# Side-chain substitutions in a minibinder against a DUF2203 protein

The target was a DUF2203 domain-containing protein from Gemmatimonadota: MTKKFSLDEANRMLPLVTRIVRDIIEHYREWQRTVEAFEIAATLNRSDKPTPEAEALQHKAQELARDIQGFVGELTRLGLEFKGFELGLVDFPADVEGRNIFWCWKHGEPEVGYWHDLDAGFNGRQPVDALLQPSIAHHH

The starting minibinder had 65 residues: MKLTTREEFAFSIAIIALLEGEFSSLEDARKTVESYLSDPEDVEKVLEAVVEQAKESGLYNRLNQ

Co-folded model of the target and the binder:
């Protein structure tokens, strides 16, 4: 059963969601640095055998990826969808008058203030105010 | 299945890409793994692990277009 969120519920969850997404982003940045460090070490090592330092970087990258997977899993268990590390997007499933949509939040936004249809994504998101005023759009 | 250190690294790269929504097919995931492993048998072993993780995580649809 897929949980549906009201806008108020989504905003009340935001302190928790913000903390989880911050953990994701911090671990993702460390993972990126770890992968980069490994690739530099591998470029400098002209043998087929990795050094102990390169092996430690490989293990660290795996640990970080496992941690990130766990944090994303926390969002999934809350009924949320994490949509990418670059923007830190979280979609909250919603049902507004029988219409299935997502409330949409990006890391750094002070509130859940946008929505989009199931297939529209970040680029198609609109302010929630537009959802609340559909009759005004018909005048044009 | 026990993965070598190189295989574990390739797996971690592929898992992060899966979570990010970078893949739209199994072939996309294969290309990612192939950038780190040259032996086709090793590539398939890691790819199987990625598929299993995608199924466990509810993300298999990203690999089965």
């Amino acid at each position: 059963m897929t949980k549906k969120f009201s806008l108020d519920e989504a905003n009340r969850m935001l302190p928790l969601v913000t903390r989880i997404v911050r953990d994701i982003i911090e671990h993702y940045r460390e993972w990126q640095r770890t992968v980069e460090a490994f690739e530099i070490a591998a470029t400098l090592n002209r043998s087929d055998k990795p050094t102990p330092e390169a092996e430690a970087l490989q293990h660290k990258a795996q640990e970080l990826a496992r941690d990130i997977q766990g944090f994303v899993g926390e969002l999934t268990r809350l009924g949320l969808e994490f949509k990418g590390f670059e923007l830190g997007l979280v979609d909250f499933p919603a049902d507004v008058e029988g219409r299935n949509i997502f409330w949409c939040w990006k890391h750094g936004e002070p509130e859940v203030g946008y929505w989009h249809d199931l297939d529209a994504g970040f680029n198609g998101r609109q302010p929630v105010d537009a959802l609340l005023q559909p009759s005004i759009a018909h005048h044009h | 299945m026990k993965l070598t250190t190189r295989e574990e690294f390739a797996f971690s790269i592929a898992i992060i890409a899966l979570l990010e929504g970078e893949f739209s097919s199994l072939e996309d995931a294969r290309k990612t793994v192939e950038s780190y492993l040259s032996d086709p048998e090793d590539v398939e072993k890691v790819l199987e692990a990625v598929v299993e993780q995608a199924k466990e995580s509810g993300l298999y649809n990203r690999l089965n277009q």

The site was mostly helical. It included the target's aromatic Tyr28, Trp31 and Phe38, small Val35 and Ala61, and polar Glu39, Gln58, His59, Gln62 and Gln69, with Phe85 on a loop. The binder met it chiefly through its first helix.

All structures and changes in binding described here were computed, not measured. Each candidate was made from the best design so far, called the template, and compared with it.

## F9T

For this binder, F9T was predicted to hinder binding severely. The binder's Phe9, in helix 1, had packed against the target's Val35, Phe38, Gln58 and Ala61. With threonine, no reliable bound arrangement emerged, probably because so short a side chain could not fill the ring's space.

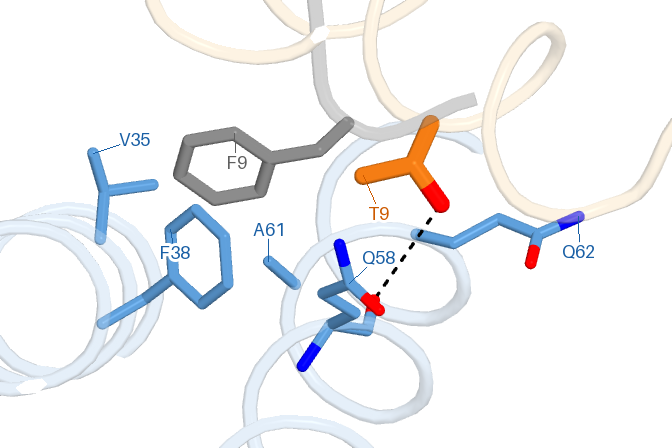
F9T near the target's Val35, Phe38, Gln58 and Ala61, with the old side chain gray, the new one orange and target residues blue. Here and below, any dashes link polar atoms that lie close in one sampled model; only those that persist from model to model count as bonds in the text.

## S35R

In the S35R variant, modelled recognition of the target was better. The binder's Ser35, in helix 2, had no lasting contact, whereas arginine formed a salt bridge with the target's Glu39. Its length and positive charge likely suited that acidic neighbor. This candidate became the template.

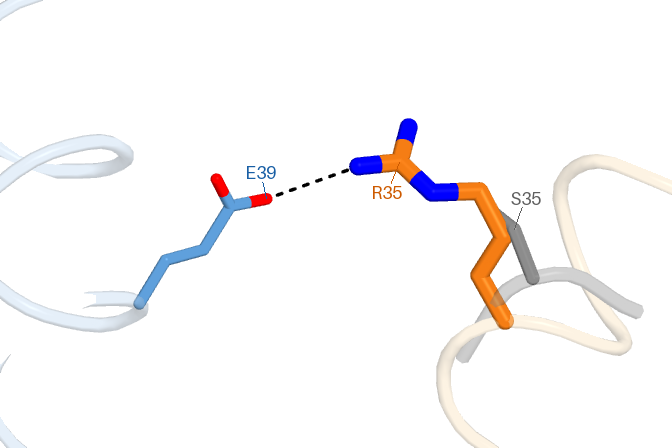
S35R beside the target's Glu39.

## I13T

I13T left predicted binding essentially unchanged. In helix 1, the binder's Ile13 had touched the target's Trp31 and Val35. Threonine kept only Trp31, while the binder's Ser12 picked up the target's Gln62. The Val35 contact appeared dispensable, but the template stayed as it was.

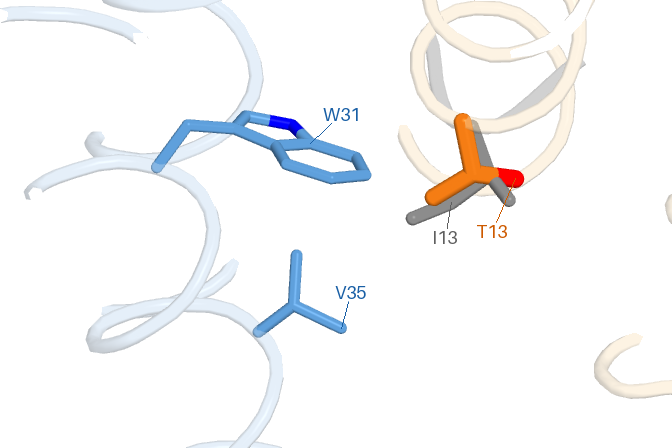
I13T with the target's Trp31 and Val35.

## T5P/F9K

Modelling placed T5P/F9K far below the template. The binder's Thr5, early in helix 1, had packed against the target's Gln58 and His59 and made a backbone hydrogen bond to Gln62. The candidate could not be placed on the target with confidence. Proline lacks a backbone NH, and lysine puts a charge where a nonpolar ring sat, so either could have been responsible.

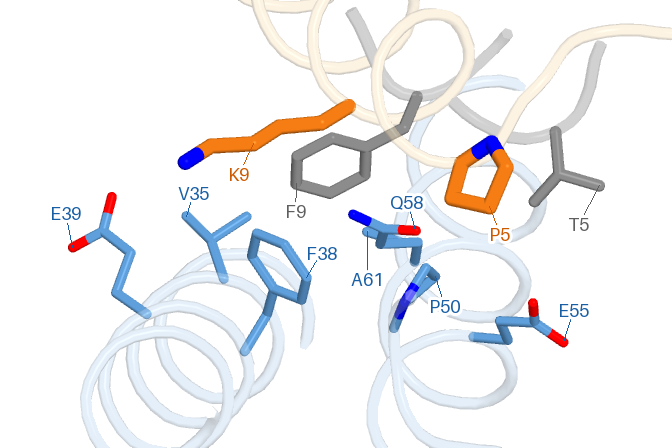
T5P/F9K near the target's Val35, Phe38, Glu55 and Gln58.

## T5N/R6K

For T5N/R6K, binding was expected to be stronger than the template's. The binder's Asn5 kept the backbone bond and added hydrogen bonds to the target's Gln58, His59 and Gln62, while Ser12 gained packing against Gln62. The binder's Arg6 had only grazed the target's Phe38 and Gln58, and Lys6 just brushed Gln58.

An amide can both donate and accept hydrogen bonds, which plausibly suited this polar patch, though neither substitution was tested alone. Both were carried forward.

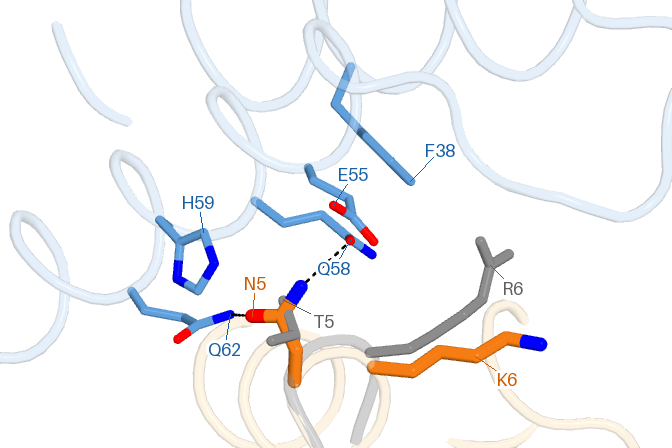
T5N/R6K with the target's Phe38, Gln58, His59 and Gln62.

## I13T on the updated template

For this binder, I13T was computed to be about neutral. Threonine again held the target's Trp31 and let go of Val35. The binder's Tyr36 gained packing against the target's Glu39, while Asn5 lost its hydrogen bond to His59. The template kept isoleucine.

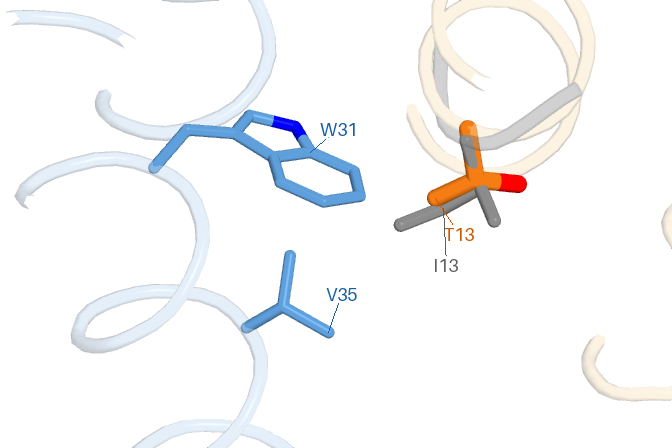
I13T beside the target's Trp31 and Val35.

## L19Q/Y36P

In the L19Q/Y36P variant, predicted recognition was much poorer. The binder's Leu19, in helix 1, had rested against the target's Gln69 and Phe85. Its Tyr36, in helix 2, had packed against Phe38 and hydrogen-bonded to Glu39. No dependable binding geometry remained. Glutamine may have been too polar beside Phe85, or proline may have distorted helix 2 while removing the tyrosine's contacts.

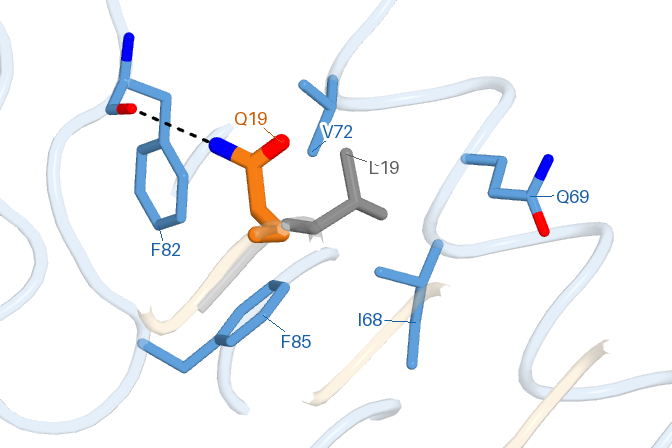
L19Q near the target's Ile68, Gln69, Val72 and Phe85.

## F9K/E20K

F9K/E20K sharply weakened modelled binding. The binder's Lys9 touched the target's Phe38 and Gln58 but lost Ala61. Farther along helix 1, Lys20 preserved Glu20's hydrogen bond to the target's Tyr28 and its packing against Tyr28 and Phe85. It also removed a like-charge pairing with the target's Glu86.

The binder shifted, however, and its Asn5 traded hydrogen bonds for packing, while its Glu8 bonded to the target's His59. Given F9T, losing the ring was the likelier cause, though this pair could not establish that.

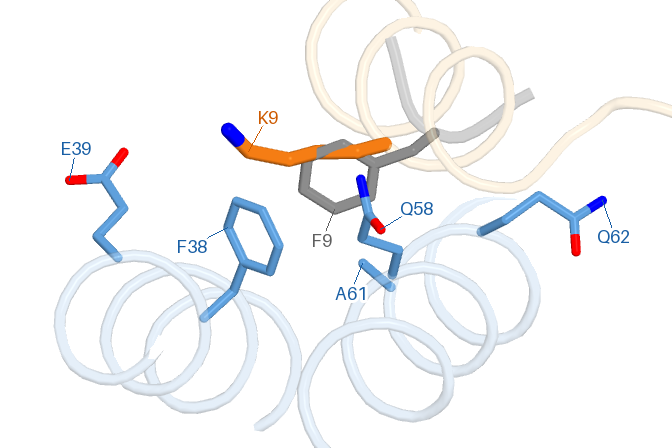
F9K with the target's Phe38, Gln58 and Ala61.

## I13Y/E20M

The calculations put I13Y/E20M far beneath the template. The binder's Tyr13 still touched the target's Trp31 and Val35. Met20 still packed against the target's Tyr28 and Phe85, but the hydrogen bond to Tyr28 was gone. That loss, or crowding by the larger residue at position 13, might have outweighed removing the negative charge near the target's Glu86.

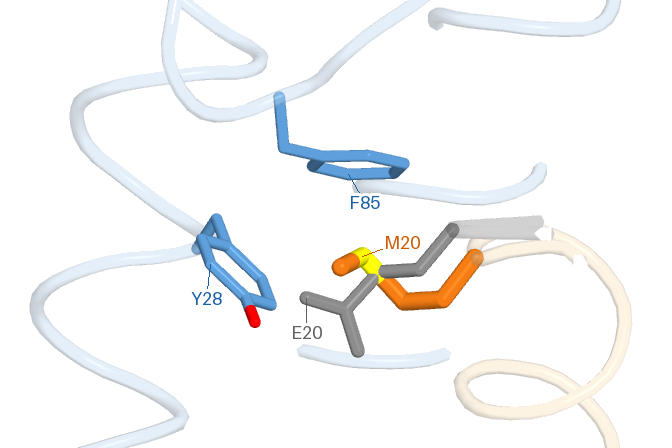
E20M with the target's Tyr28 and Phe85.

## N61H

For N61H, expected binding was on par with the template's. Neither asparagine nor histidine at this position in the binder's fourth helix made a persistent contact with the target. The substitution was not retained.

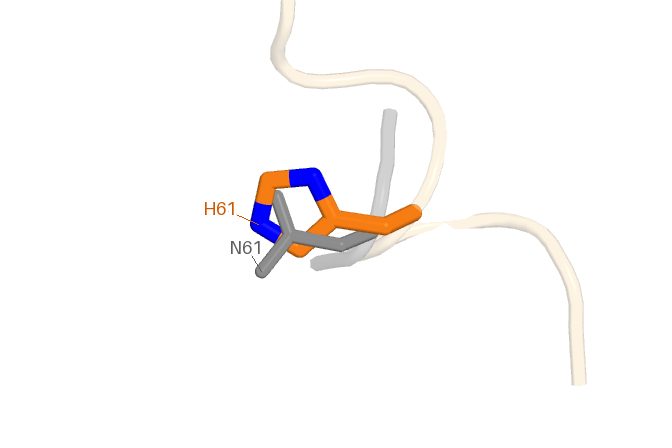
N61H, with no target residue close enough to draw.

## E22K

For this binder, E22K was predicted to help binding. Position 22 lay in a binder loop, and neither glutamate nor lysine engaged the target steadily, so contacts did not explain the gain. Reversing the charge may have improved longer-range electrostatics. This candidate became the template.

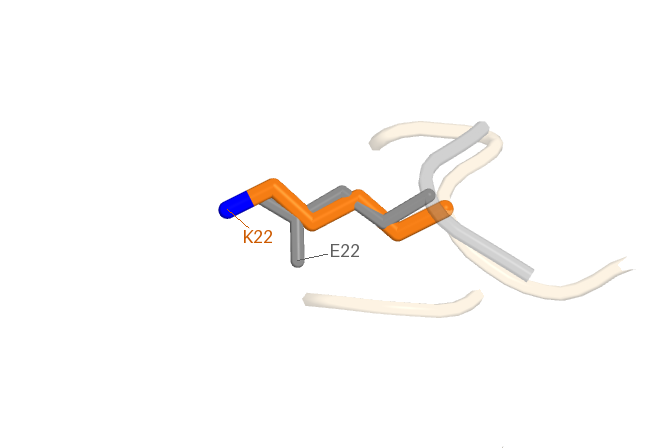
E22K, with no target residue near enough to show.

## F9V/R35Y

In the F9V/R35Y variant, computed recognition was far poorer. The binder's Val9 reached the target's Phe38 and Gln58 but not Ala61, and its Tyr35 gave up the salt bridge to Glu39 without a lasting replacement. The binder's Asn5 also exchanged its hydrogen bonds to the target's His59 and Gln62 for packing elsewhere. Both substitutions removed apparently useful features, and their costs could not be separated.

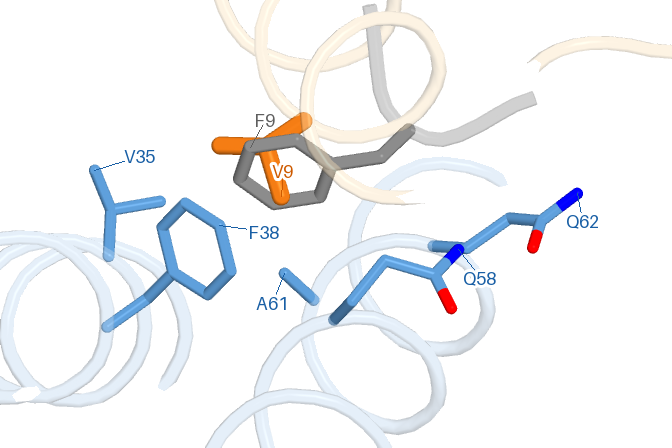
F9V near the target's Val35, Phe38, Gln58 and Ala61.

## Q53Y

Q53Y weakened predicted binding. The binder's Gln53, in helix 3, had made only glancing contact with the target's Gln69, whereas tyrosine packed against it. The added contact did not account for the decline, and the template kept glutamine.

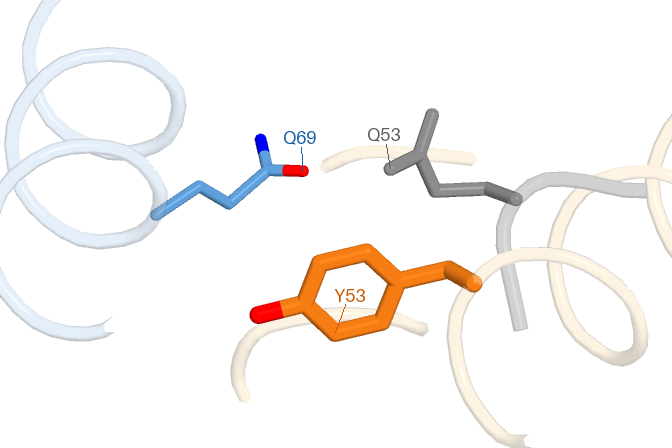
Q53Y beside the target's Gln69.

## I15V

Modelling placed I15V roughly level with the template. Valine at this helix 1 position packed against the target's Gln69, just as the binder's Ile15 had, suggesting that isoleucine's extra carbon contributed little. The template was unchanged.

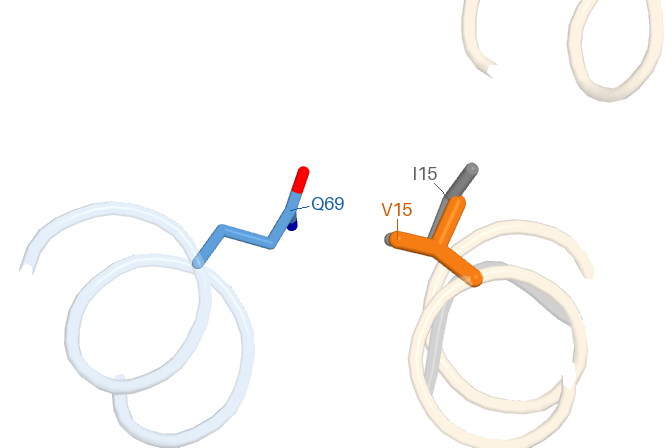
I15V beside the target's Gln69.

## E20Y

For E20Y, binding was expected to be much weaker than the template's. The binder's Glu20 had packed against the target's Tyr28 and Phe85 and hydrogen-bonded to Tyr28. Tyrosine instead lay along the target's Gly84, Phe85 and Glu86, bonding to Glu86. Those loop contacts apparently could not make up for leaving Tyr28.

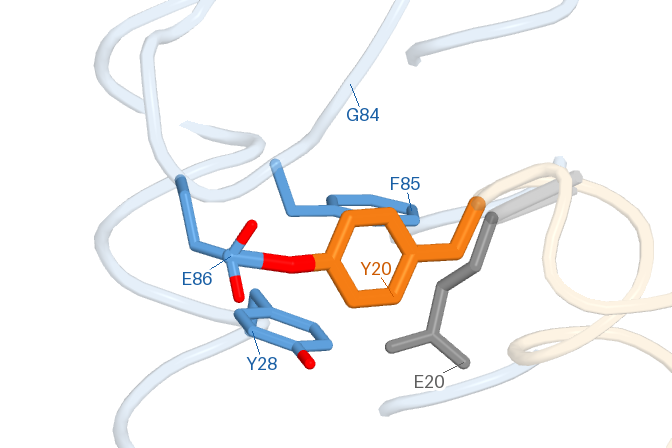
E20Y with the target's Tyr28, Gly84, Phe85 and Glu86.

## I16Y

For this binder, I16Y was predicted to hinder binding greatly. The binder's Ile16, in helix 1, had nestled among the target's Tyr28, Trp31, Ala65 and Ile68. Tyrosine kept those neighbors, reached Phe85 and hydrogen-bonded to the Ala65 backbone, while the binder's Glu8 gained a salt bridge to the target's Arg66.

However, the binder's Asn5 lost hydrogen bonds to the target's Gln58 and Gln62, and Ser12 lost its Gln62 packing. The bulky ring may have disturbed how the helix was seated.

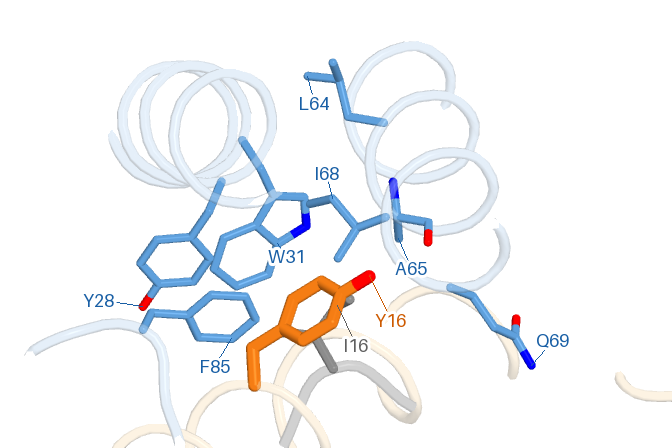
I16Y among the target's Tyr28, Trp31, Ala65, Ile68 and Phe85.

## The final design

The best design carried T5N/R6K/E22K/S35R: MKLTNKEEFAFSIAIIALLEGKFSSLEDARKTVERYLSDPEDVEKVLEAVVEQAKESGLYNRLNQ

Its interface was modelled with confidence, and its predicted binding was far better than the starting design's.

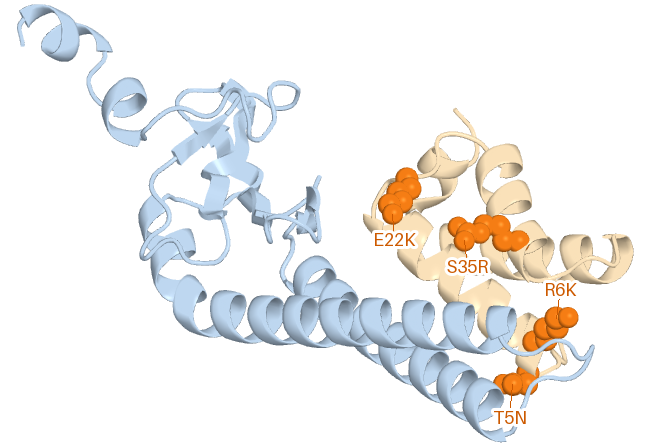
The final complex, with the target pale blue, the binder pale orange and side chains that differ from the start as orange spheres.

## What this target wants from a binder

The predictions favored a hydrophobic face on the binder's first helix, with Phe9 against the target's Phe38, Gln58 and Ala61, and a compact Ile16 among Tyr28, Trp31, Ala65 and Ile68. Every candidate lacking Phe9 fared far worse. Binder positions 13 and 15 accepted the smaller threonine and valine, respectively.

Around that core, the models favored polar partners: the binder's Asn5, introduced with Lys6, for the target's Gln58, His59 and Gln62, Glu20 for Tyr28, and Arg35 for Glu39. They also preferred lysine at binder position 22, despite its lack of steady contact. The binder's Leu19 and Tyr36 looked worth preserving, though they were only changed together.

The predictions argued against tyrosine at binder positions 16, 20 and 53, even where it made new contacts, and gave no support to proline in the contacting helices.